# Substitutions in a nanobody designed against a Bro-N domain-containing protein

Target, a Bro-N domain-containing protein: MNELQTFSNSEFGAIRTIMIEEAPWFVGKDVATALGYKDTADAISRHVDIEDKRLVKVGEIPTLKTGNFGAHIINESGLYSLILSSKLPNAKKFKR

Starting nanobody (VHH), numbered sequentially along the chain: DVQLQESGGGLVQAGGSLRLSCAASGSLSSFLIVGWWRQAPGKEREFVARILLGEITRLADSVKGRFTISIDSAENTLALQMNRLKPEDTAVYYCFAIGRGEYWGQGTQVTVSS

Structure prediction before any mutation:
């Protein structure tokens, strides 16, 4: 069973996380928000490769609330892509 | 802003153990990613281990089963326990933290003699 877990604190907010085949996947909006992107959907569209994201459709994961068009989840590589595309120095080094 | 300071490096015989610590001036649990990279002489920096969201760990294949990464929230330190050390583990080990900013320590030397 793919269980939704939310990791939160006062600094990065809440990030919803799903373990799929023992690898973590993250709700993309939550990660982009934590990194300070103002337009989170645009950030995911522009910076996360197609193989690193997946659209979760309404009801596909019962514990994950989505809009009518679903919600993107991203894998760890996708998370690093958002970090690389932010204005952080040395972010490129974490893509591996 | 956030300052990271490594400690615990040194010279150790092959097969031995060391525990590295990284102290932070800000709360380590507030970062998306905290962890360790290393750089051996003449090589590029190499990923060692990281904790994502304060709980999700990953270690490089070359150190799995020998190294353990943890956060002590009460002490606000990131630790790397290194067991069964090999000469190829010789490197400068860097603590890092990533959130809205990216921060690195100055590194601590680990030397493993055969």
């Amino acid at each position: 069973m793919n269980e939704l877990q939310t990791f939160s604190n006062s600094e990065f907010g809440a990030i919803r996380t799903i373990m799929i085949e023992e690898a973590p996947w993250f709700v993309g909006k939550d990660v982009a928000t934590a990194l300070g992107y103002k337009d989170t959907a645009d950030a995911i569209s522009r910076h996360v490769d197609i193989e690193d994201k997946r659209l979760v459709k309404v009801g596909e994961i019962p514990t994950l609330k989505t809009g009518n068009f679903g919600a993107h989840i991203i894998n760890e590589s996708g998370l690093y892509s958002l970090i690389l595309s932010s204005k952080l120095p040395n972010a490129k080094k974490f893509k591996r | 802003d956030v300052q990271l300071q490594e400690s615990g490096g040194g010279l150790v015989q092959a097969g031995g153990s060391l525990r590295l610590s990284c102290a932070a001036s800000g709360s380590l649990s507030s970062f998306l990613i905290v962890g360790w990279w290393r750089q051996a002489p003449g090589k590029e920096r190499e990923f060692v281990a990281r904790i994502l969201l304060g709980e999700i760990t990953r270690l490089a294949d070359s150190v799995k089963g020998r190294f353990t990464i943890s956060i002590d929230s009460a002490e606000n330190t990131l630790a790397l326990q290194m067991n069964r050390l090999k000469p190829e583990d010789t490197a400068v080990y860097y603590c890092f933290a990533i959130g809205r900013g990216e921060y690195w320590g100055q590194g601590t030397q680990v030397t493993v003699s055969s």

All structures and outcomes below were predicted by computation, and none was measured in the laboratory.

Trial 1. The substitutions S30V, L32W and E55A together were predicted to benefit binding relative to the starting design. In the binder's CDR1, Leu32 had rested against target Phe12, Ala34 and Leu35. Trp32 kept these partners and also reached Ile15, Val31, Leu79 and Ile83, suggesting that the larger ring filled a hydrophobic pocket more completely. Binder Val30 touched target Glu11 as serine had, and Ala55 in CDR2 stayed against target Phe7 while shedding a charge. The tryptophan offered the most visible explanation, but its effect was not separated from the others. All three were carried forward, and this design became the current lead.

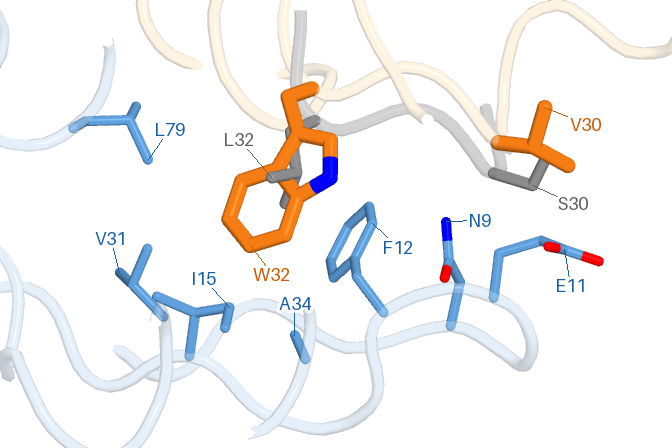
L32W and S30V, with old side chains in gray, new ones in orange and target residues, including Glu11, Phe12, Ile15, Val31, Ala34 and Leu79, in blue. The close-ups each come from a single predicted structure, whose polar contacts are dashed; the text counts only contacts that most of the models share.

Trial 2. Adding G101D to the current lead was predicted to make binding no different. Neither glycine nor aspartate at this CDR3 position held a steady contact with the target, so the new carboxylate had no evident partner. The neighboring binder residue Arg100 formed a salt bridge with target Glu11, but this brought no discernible advantage. Gly101 was retained.

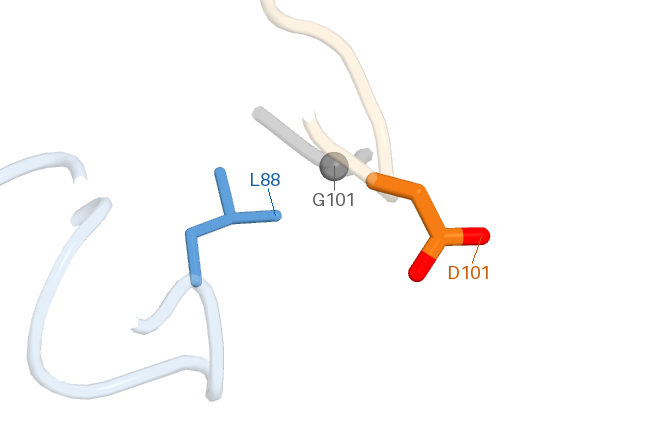
G101D near target Leu88.

Trial 3. The modeled complex suggested that W32Y greatly loosened binding compared with the current lead. Trp32 had occupied the pocket lined by target Phe12, Ile15, Val31, Ala34, Leu35, Leu79 and Ile83. With tyrosine, the binder could not be placed reliably on the target, so its new contacts were unknown. A smaller ring may have left space unfilled, and a hydroxyl is costly to bury among side chains that cannot hydrogen bond to it. Trp32 was kept.

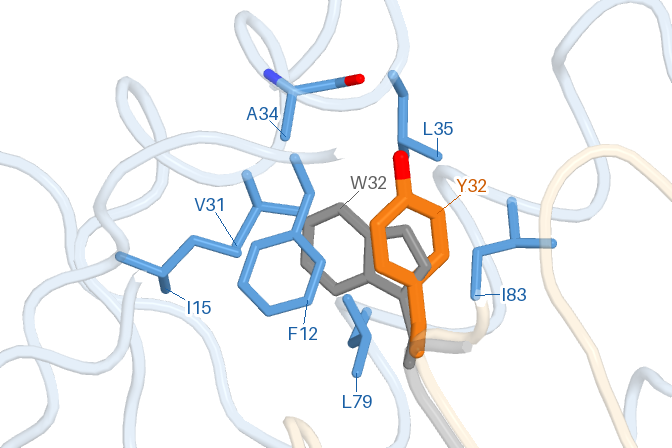
W32Y with target Phe12, Ile15, Val31, Ala34, Leu35, Leu79 and Ile83.

Trial 4. L53R was predicted to strongly disfavor complex formation relative to the current lead. Leu53, in the binder's CDR2, had nestled among target Phe7, Phe12, Ile15 and Phe26, a largely aromatic cluster well suited to a nonpolar side chain. The arginine variant yielded no dependable model of the complex. Its long, charged side chain probably could not enter this cluster without losing water that nothing there could replace. The substitution was discarded.

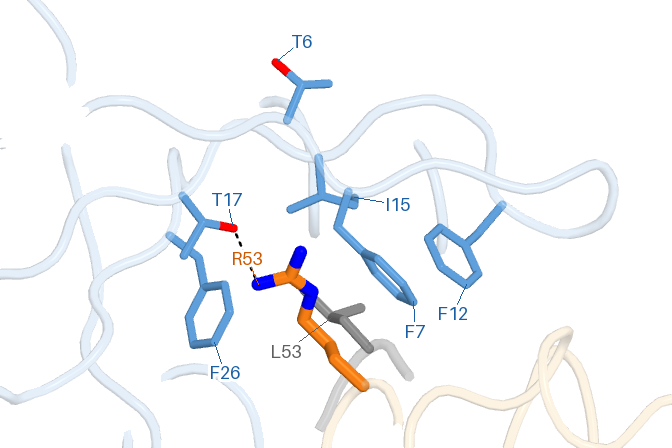
L53R with target Phe7, Phe12, Ile15, Thr17 and Phe26.

Trial 5. With F31Y present, the binder's hold on the target was predicted to stay about that of the current lead. Binder Phe31 in CDR1 only grazed target Phe12, and tyrosine did the same. Elsewhere, binder Leu52 picked up a contact with target Leu79. Although position 31 adjoined the pocket-filling tryptophan, it lay at the margin of the interface, where a hydroxyl could presumably remain in water. Phe31 was left in place.

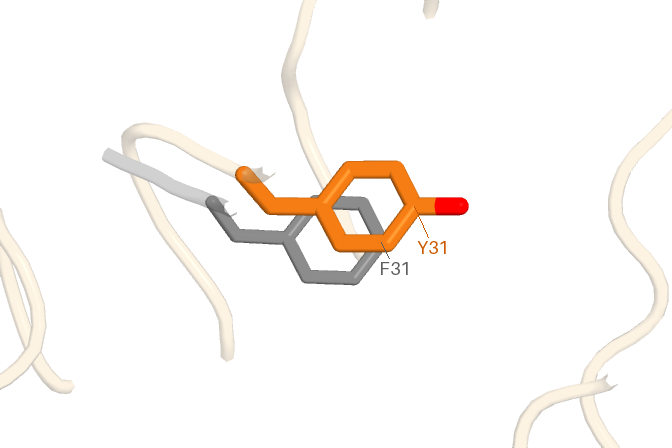
F31Y, with no target residue close enough to be drawn.

Trial 6. A binder carrying W32F, A55W and G101W was predicted to underperform the current lead. Binder Phe32 still met target Phe12, Ile15, Ala34, Leu35 and Leu79, but fell short of Val31 and Ile83. Binder Trp55 lay against target Gln5, whereas alanine had touched Phe7, and the adjacent Ile56 exchanged target Phe7 for Phe26. Trp101, like glycine, found no lasting partner, and binder framework Arg45 came near the like-charged target Lys93. An underfilled pocket and weaker coverage of Phe7 were both plausible causes, but the trial could not distinguish them. None of the substitutions was kept.

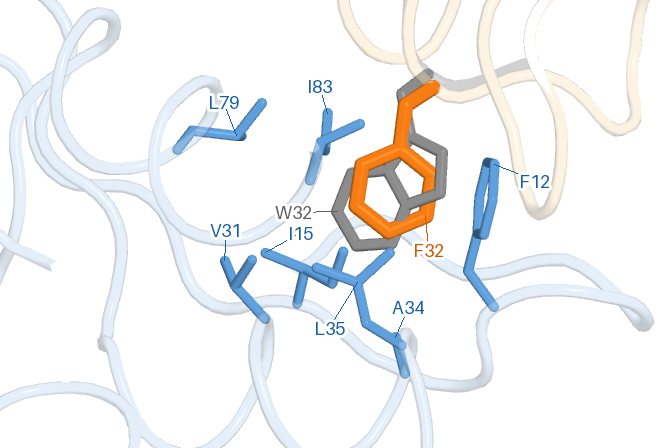
W32F with target Phe12, Ile15, Val31, Ala34, Leu35, Leu79 and Ile83.

Trial 7. V30T was likely neutral for binding, relative to the current lead, according to the prediction. Threonine has nearly the shape of valine, with a hydroxyl in place of one methyl, and it rested against target Glu11 in the same way. Binder Arg100 also gained contact and a salt bridge with Glu11, again without a net benefit. This CDR1 position, facing a charged target loop, appeared to accept polar and nonpolar groups alike. Val30 was retained.

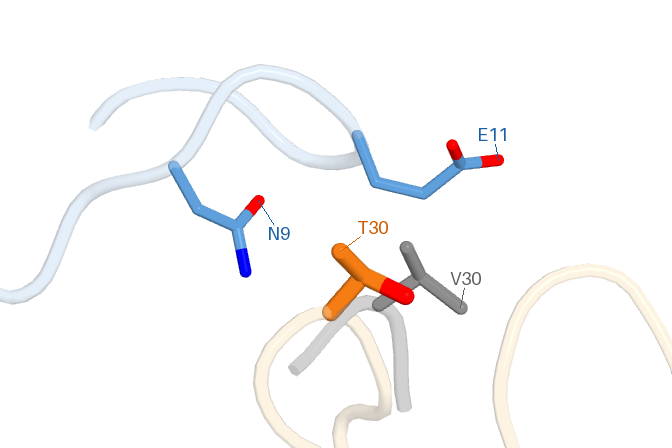
V30T beside target Asn9 and Glu11.

Trial 8. Introducing R100K was expected to leave binding about as tight as in the current lead. Arg100, in the binder's CDR3, had only brushed target Lys87, and lysine made similarly faint contact with Lys87 and Glu11. The exchange preserved a flexible, positively charged side chain near both an acidic and a basic target residue. With so little contact at stake, the form of the charged group seemed unimportant. Arg100 remained.

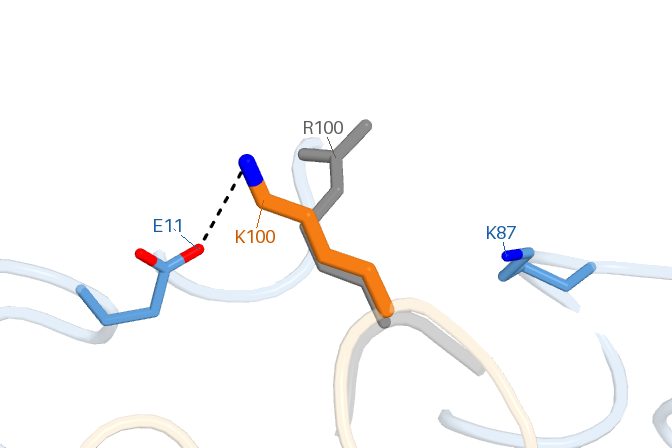
R100K with target Glu11 and Lys87.

Trial 9. The modeled complex suggested that V30L did not appreciably change binding versus the current lead. Binder Leu30 kept valine's contact with target Glu11 and extended to Asn9. Both partners are polar, so the extra reach probably buried little hydrophobic surface. Together with the threonine result, this pointed to a permissive position at the edge of the site. The current lead was unchanged.

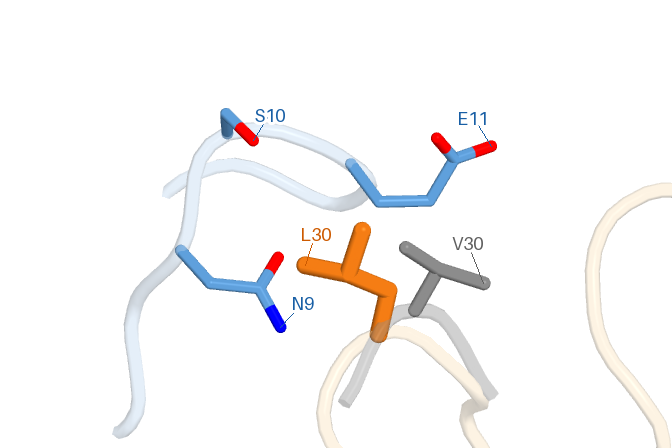
V30L with target Asn9, Ser10 and Glu11.

Trial 10. G101S was predicted to leave complex formation essentially unaffected compared with the current lead. Serine, like the glycine it replaced, made no persistent contact with the target. Replacing glycine can matter even away from an interface, because it restricts the backbone, but the binder's CDR3 apparently accommodated a side chain here. The substitution was not adopted.

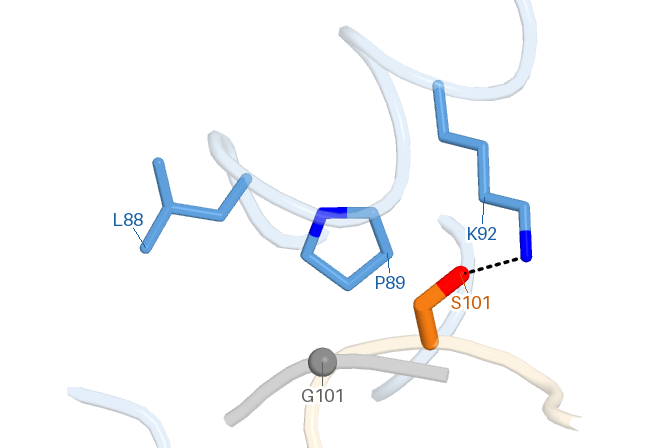
G101S near target Leu88, Pro89 and Lys92.

Trial 11. With I56L in place, the predicted hold on the target stayed level with that of the current lead. Binder Ile56 in CDR2 had lain against target Phe7 and Pro24, while leucine lay against Phe7 and Phe26. Binder Leu52 gained target Leu79, and binder Glu102 formed a hydrogen bond to the backbone of target Asn90. On the other hand, binder Trp32 lost target Ile83, and binder Arg45 approached the similarly charged target Lys93. These shifts may have offset each other, with either branched side chain suiting the nonpolar surface. Ile56 was kept.

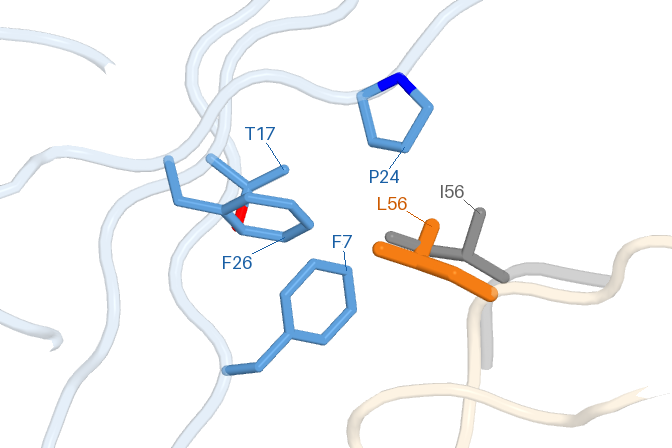
I56L with target Phe7, Thr17, Pro24 and Phe26.

Trial 12. With V30K, R50H and L52H included, the binder was expected to bind more weakly than the current lead. Binder Lys30 touched target Glu11 as valine had, without forming a salt bridge. In CDR2, the salt bridge from Arg50 to target Glu76 gave way to a hydrogen bond from His50. His52 kept leucine's contact with target Phe26, lost Pro24, and both touched and hydrogen bonded to Glu76. Histidine is mostly uncharged at neutral pH, so the new hydrogen bonds may have been poor compensation for an ion pair and a nonpolar contact. No single substitution could be held responsible, and all were dropped.

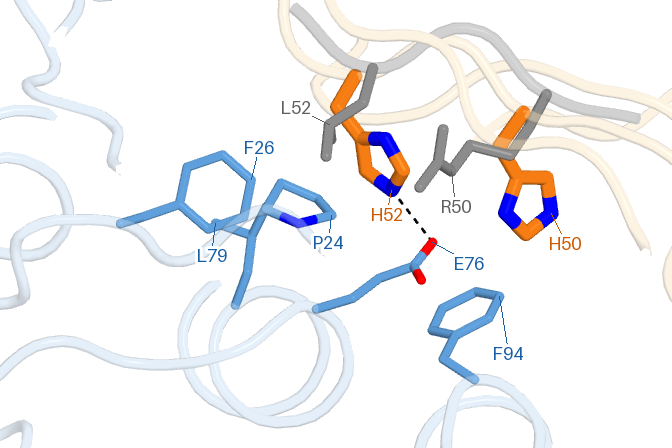
L52H and R50H with target Pro24, Phe26, Glu76, Leu79 and Phe94.

Trial 13. A55H was predicted to be neutral for binding relative to the current lead. Histidine at this CDR2 position contacted target Phe7, just as alanine had, and acquired no other partner. The position evidently had room for a ring, although the added bulk gave no apparent return. Ala55 was retained.

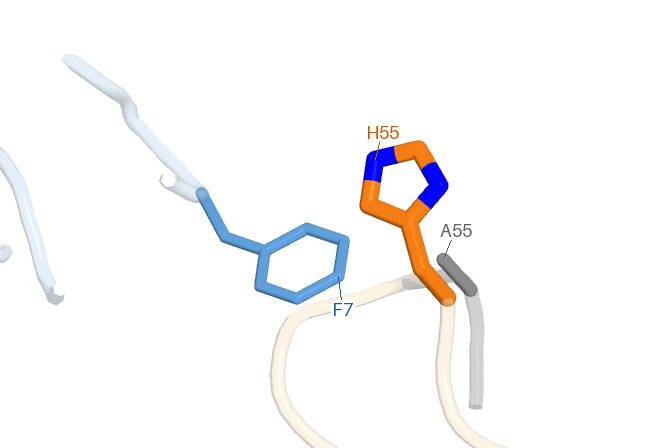
A55H beside target Phe7.

Trial 14. Adding L53E to the current lead was predicted to make binding much weaker. Binder Leu53 had been seated among target Phe7, Phe12, Ile15 and Phe26, and with glutamate no trustworthy arrangement of the two proteins emerged. Arginine had fared similarly at this position. The shared problem was therefore probably the replacement of leucine by a charged group in a hydrophobic cluster, whatever the sign of the charge. Leu53 was kept.

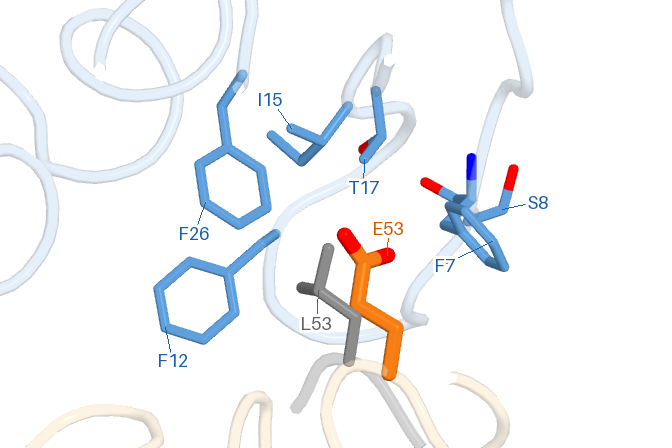
L53E with target Phe7, Phe12, Ile15, Thr17 and Phe26.

Trial 15. In the modeled complex, G101L left binding about the same as in the current lead. Binder Gly101 had no stable partner, and leucine made only glancing contact with target Leu88, probably too little to matter. Acidic, small polar and hydrophobic residues had thus each been tolerated here, consistent with a position largely outside the interface. The substitution was not carried forward.

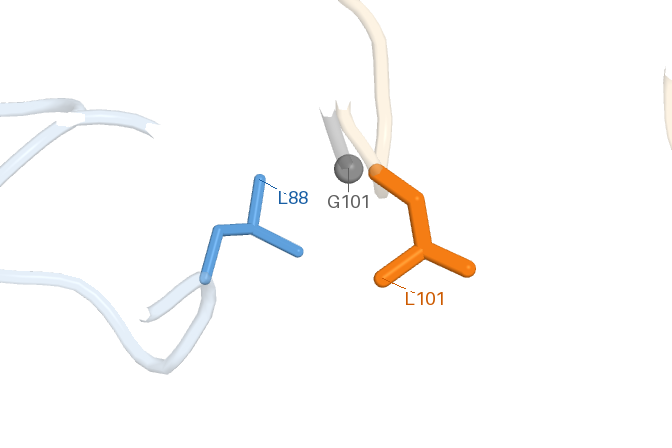
G101L near target Leu88.

Trial 16. I98L was predicted to favor complex formation relative to the current lead. Both side chains at this CDR3 position rested against target Ile83, so the contacts did not explain the difference. Leucine branches one carbon farther from the backbone than isoleucine does, and it may have fitted the target helix more comfortably at the same size and hydrophobicity. The substitution was kept, and this design became the current lead.

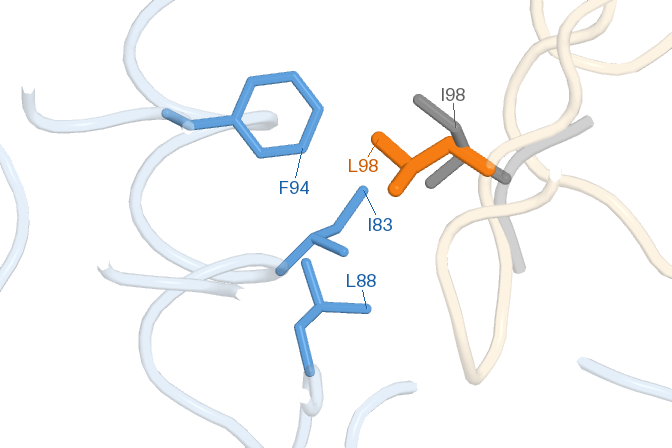
I98L with target Ile83, Leu88 and Phe94.

Trial 17. With F96D present, the binder's hold on the target was predicted to tighten compared with the current lead. Phe96, at the base of the binder's CDR3, had lain against target Phe94. Aspartate made no steady target contact, and binder Glu102 also lost its contact with Phe94. Meanwhile, binder Ile33 gained target Ile83, and binder Arg50 came to rest against target Tyr80 and hydrogen bond to it. The benefit thus appeared indirect: giving up Phe94 may have let the binder settle more closely on the helix bearing Tyr80 and Ile83. The variant became the current lead.

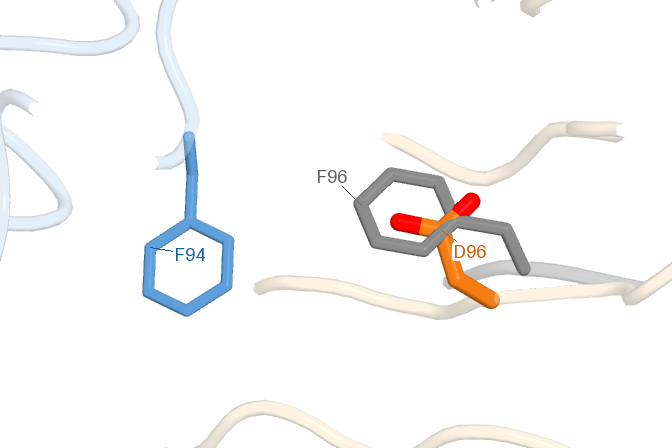
F96D with target Phe94.

Trial 18. A binder including L52I was predicted to track the current lead closely. Leucine and isoleucine at this CDR2 position both contacted target Phe26 and Glu76. The exchange preserved size and nonpolar character, and the site seemed indifferent to where the side chain branched. Leu52 was retained.

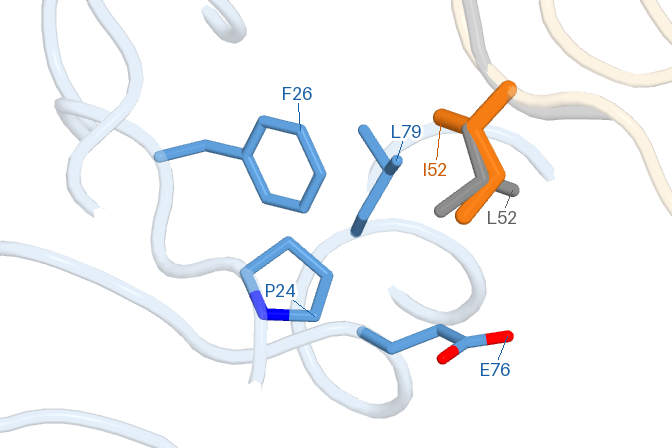
L52I with target Pro24, Phe26, Glu76 and Leu79.

The best design overall was the one from trial 17, carrying S30V, L32W, E55A, F96D and I98L. It was predicted to bind far better than the starting design, and its interface was modeled with confidence.

Final sequence: DVQLQESGGGLVQAGGSLRLSCAASGSLSVFWIVGWWRQAPGKEREFVARILLGAITRLADSVKGRFTISIDSAENTLALQMNRLKPEDTAVYYCDALGRGEYWGQGTQVTVSS

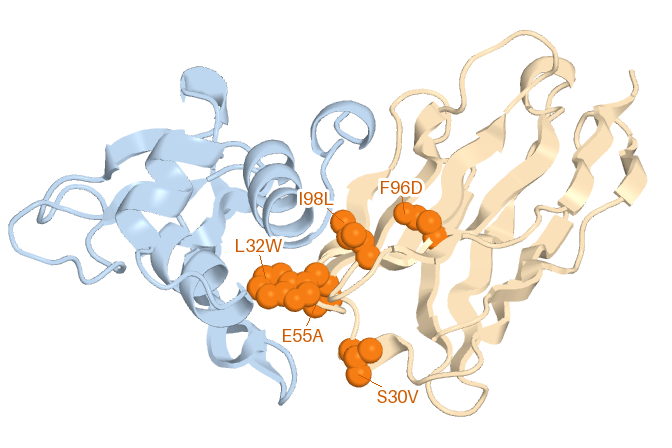
The whole final complex, with the target in pale blue, the binder in pale orange and the side chains that differ from the start as orange spheres.

The predictions favored a binder built around hydrophobic side chains at positions 32 and 53. Tryptophan suited position 32, spanning the target pocket from Phe12 and Ile15 to Leu79 and Ile83, and leucine suited position 53, among target Phe7, Phe12, Ile15 and Phe26. Leucine or isoleucine served at binder positions 52 and 56, over the target's nonpolar strand residues. Along the target helix bearing Tyr80, Ile83 and Leu84, binder Ile33 and Leu98 supplied further packing, with leucine preferred to isoleucine at 98. Aspartate was favored over phenylalanine at binder position 96, despite the loss of contact with target Phe94.

Polar contacts bordered this core in the final model. Binder Arg50 and Arg58 formed salt bridges with target Glu76, and the Ser29 backbone hydrogen bonded to target Asn9, although none of these was tested alone. Binder positions 30, 31, 55, 100 and 101 tolerated the single substitutions tried, without predicted gain. The predictions argued most strongly against tyrosine at position 32 and a charge of either sign at 53. More tentatively, because they came only in combination with other substitutions, they disfavored phenylalanine at 32, tryptophan at 55 and histidines at 50 and 52.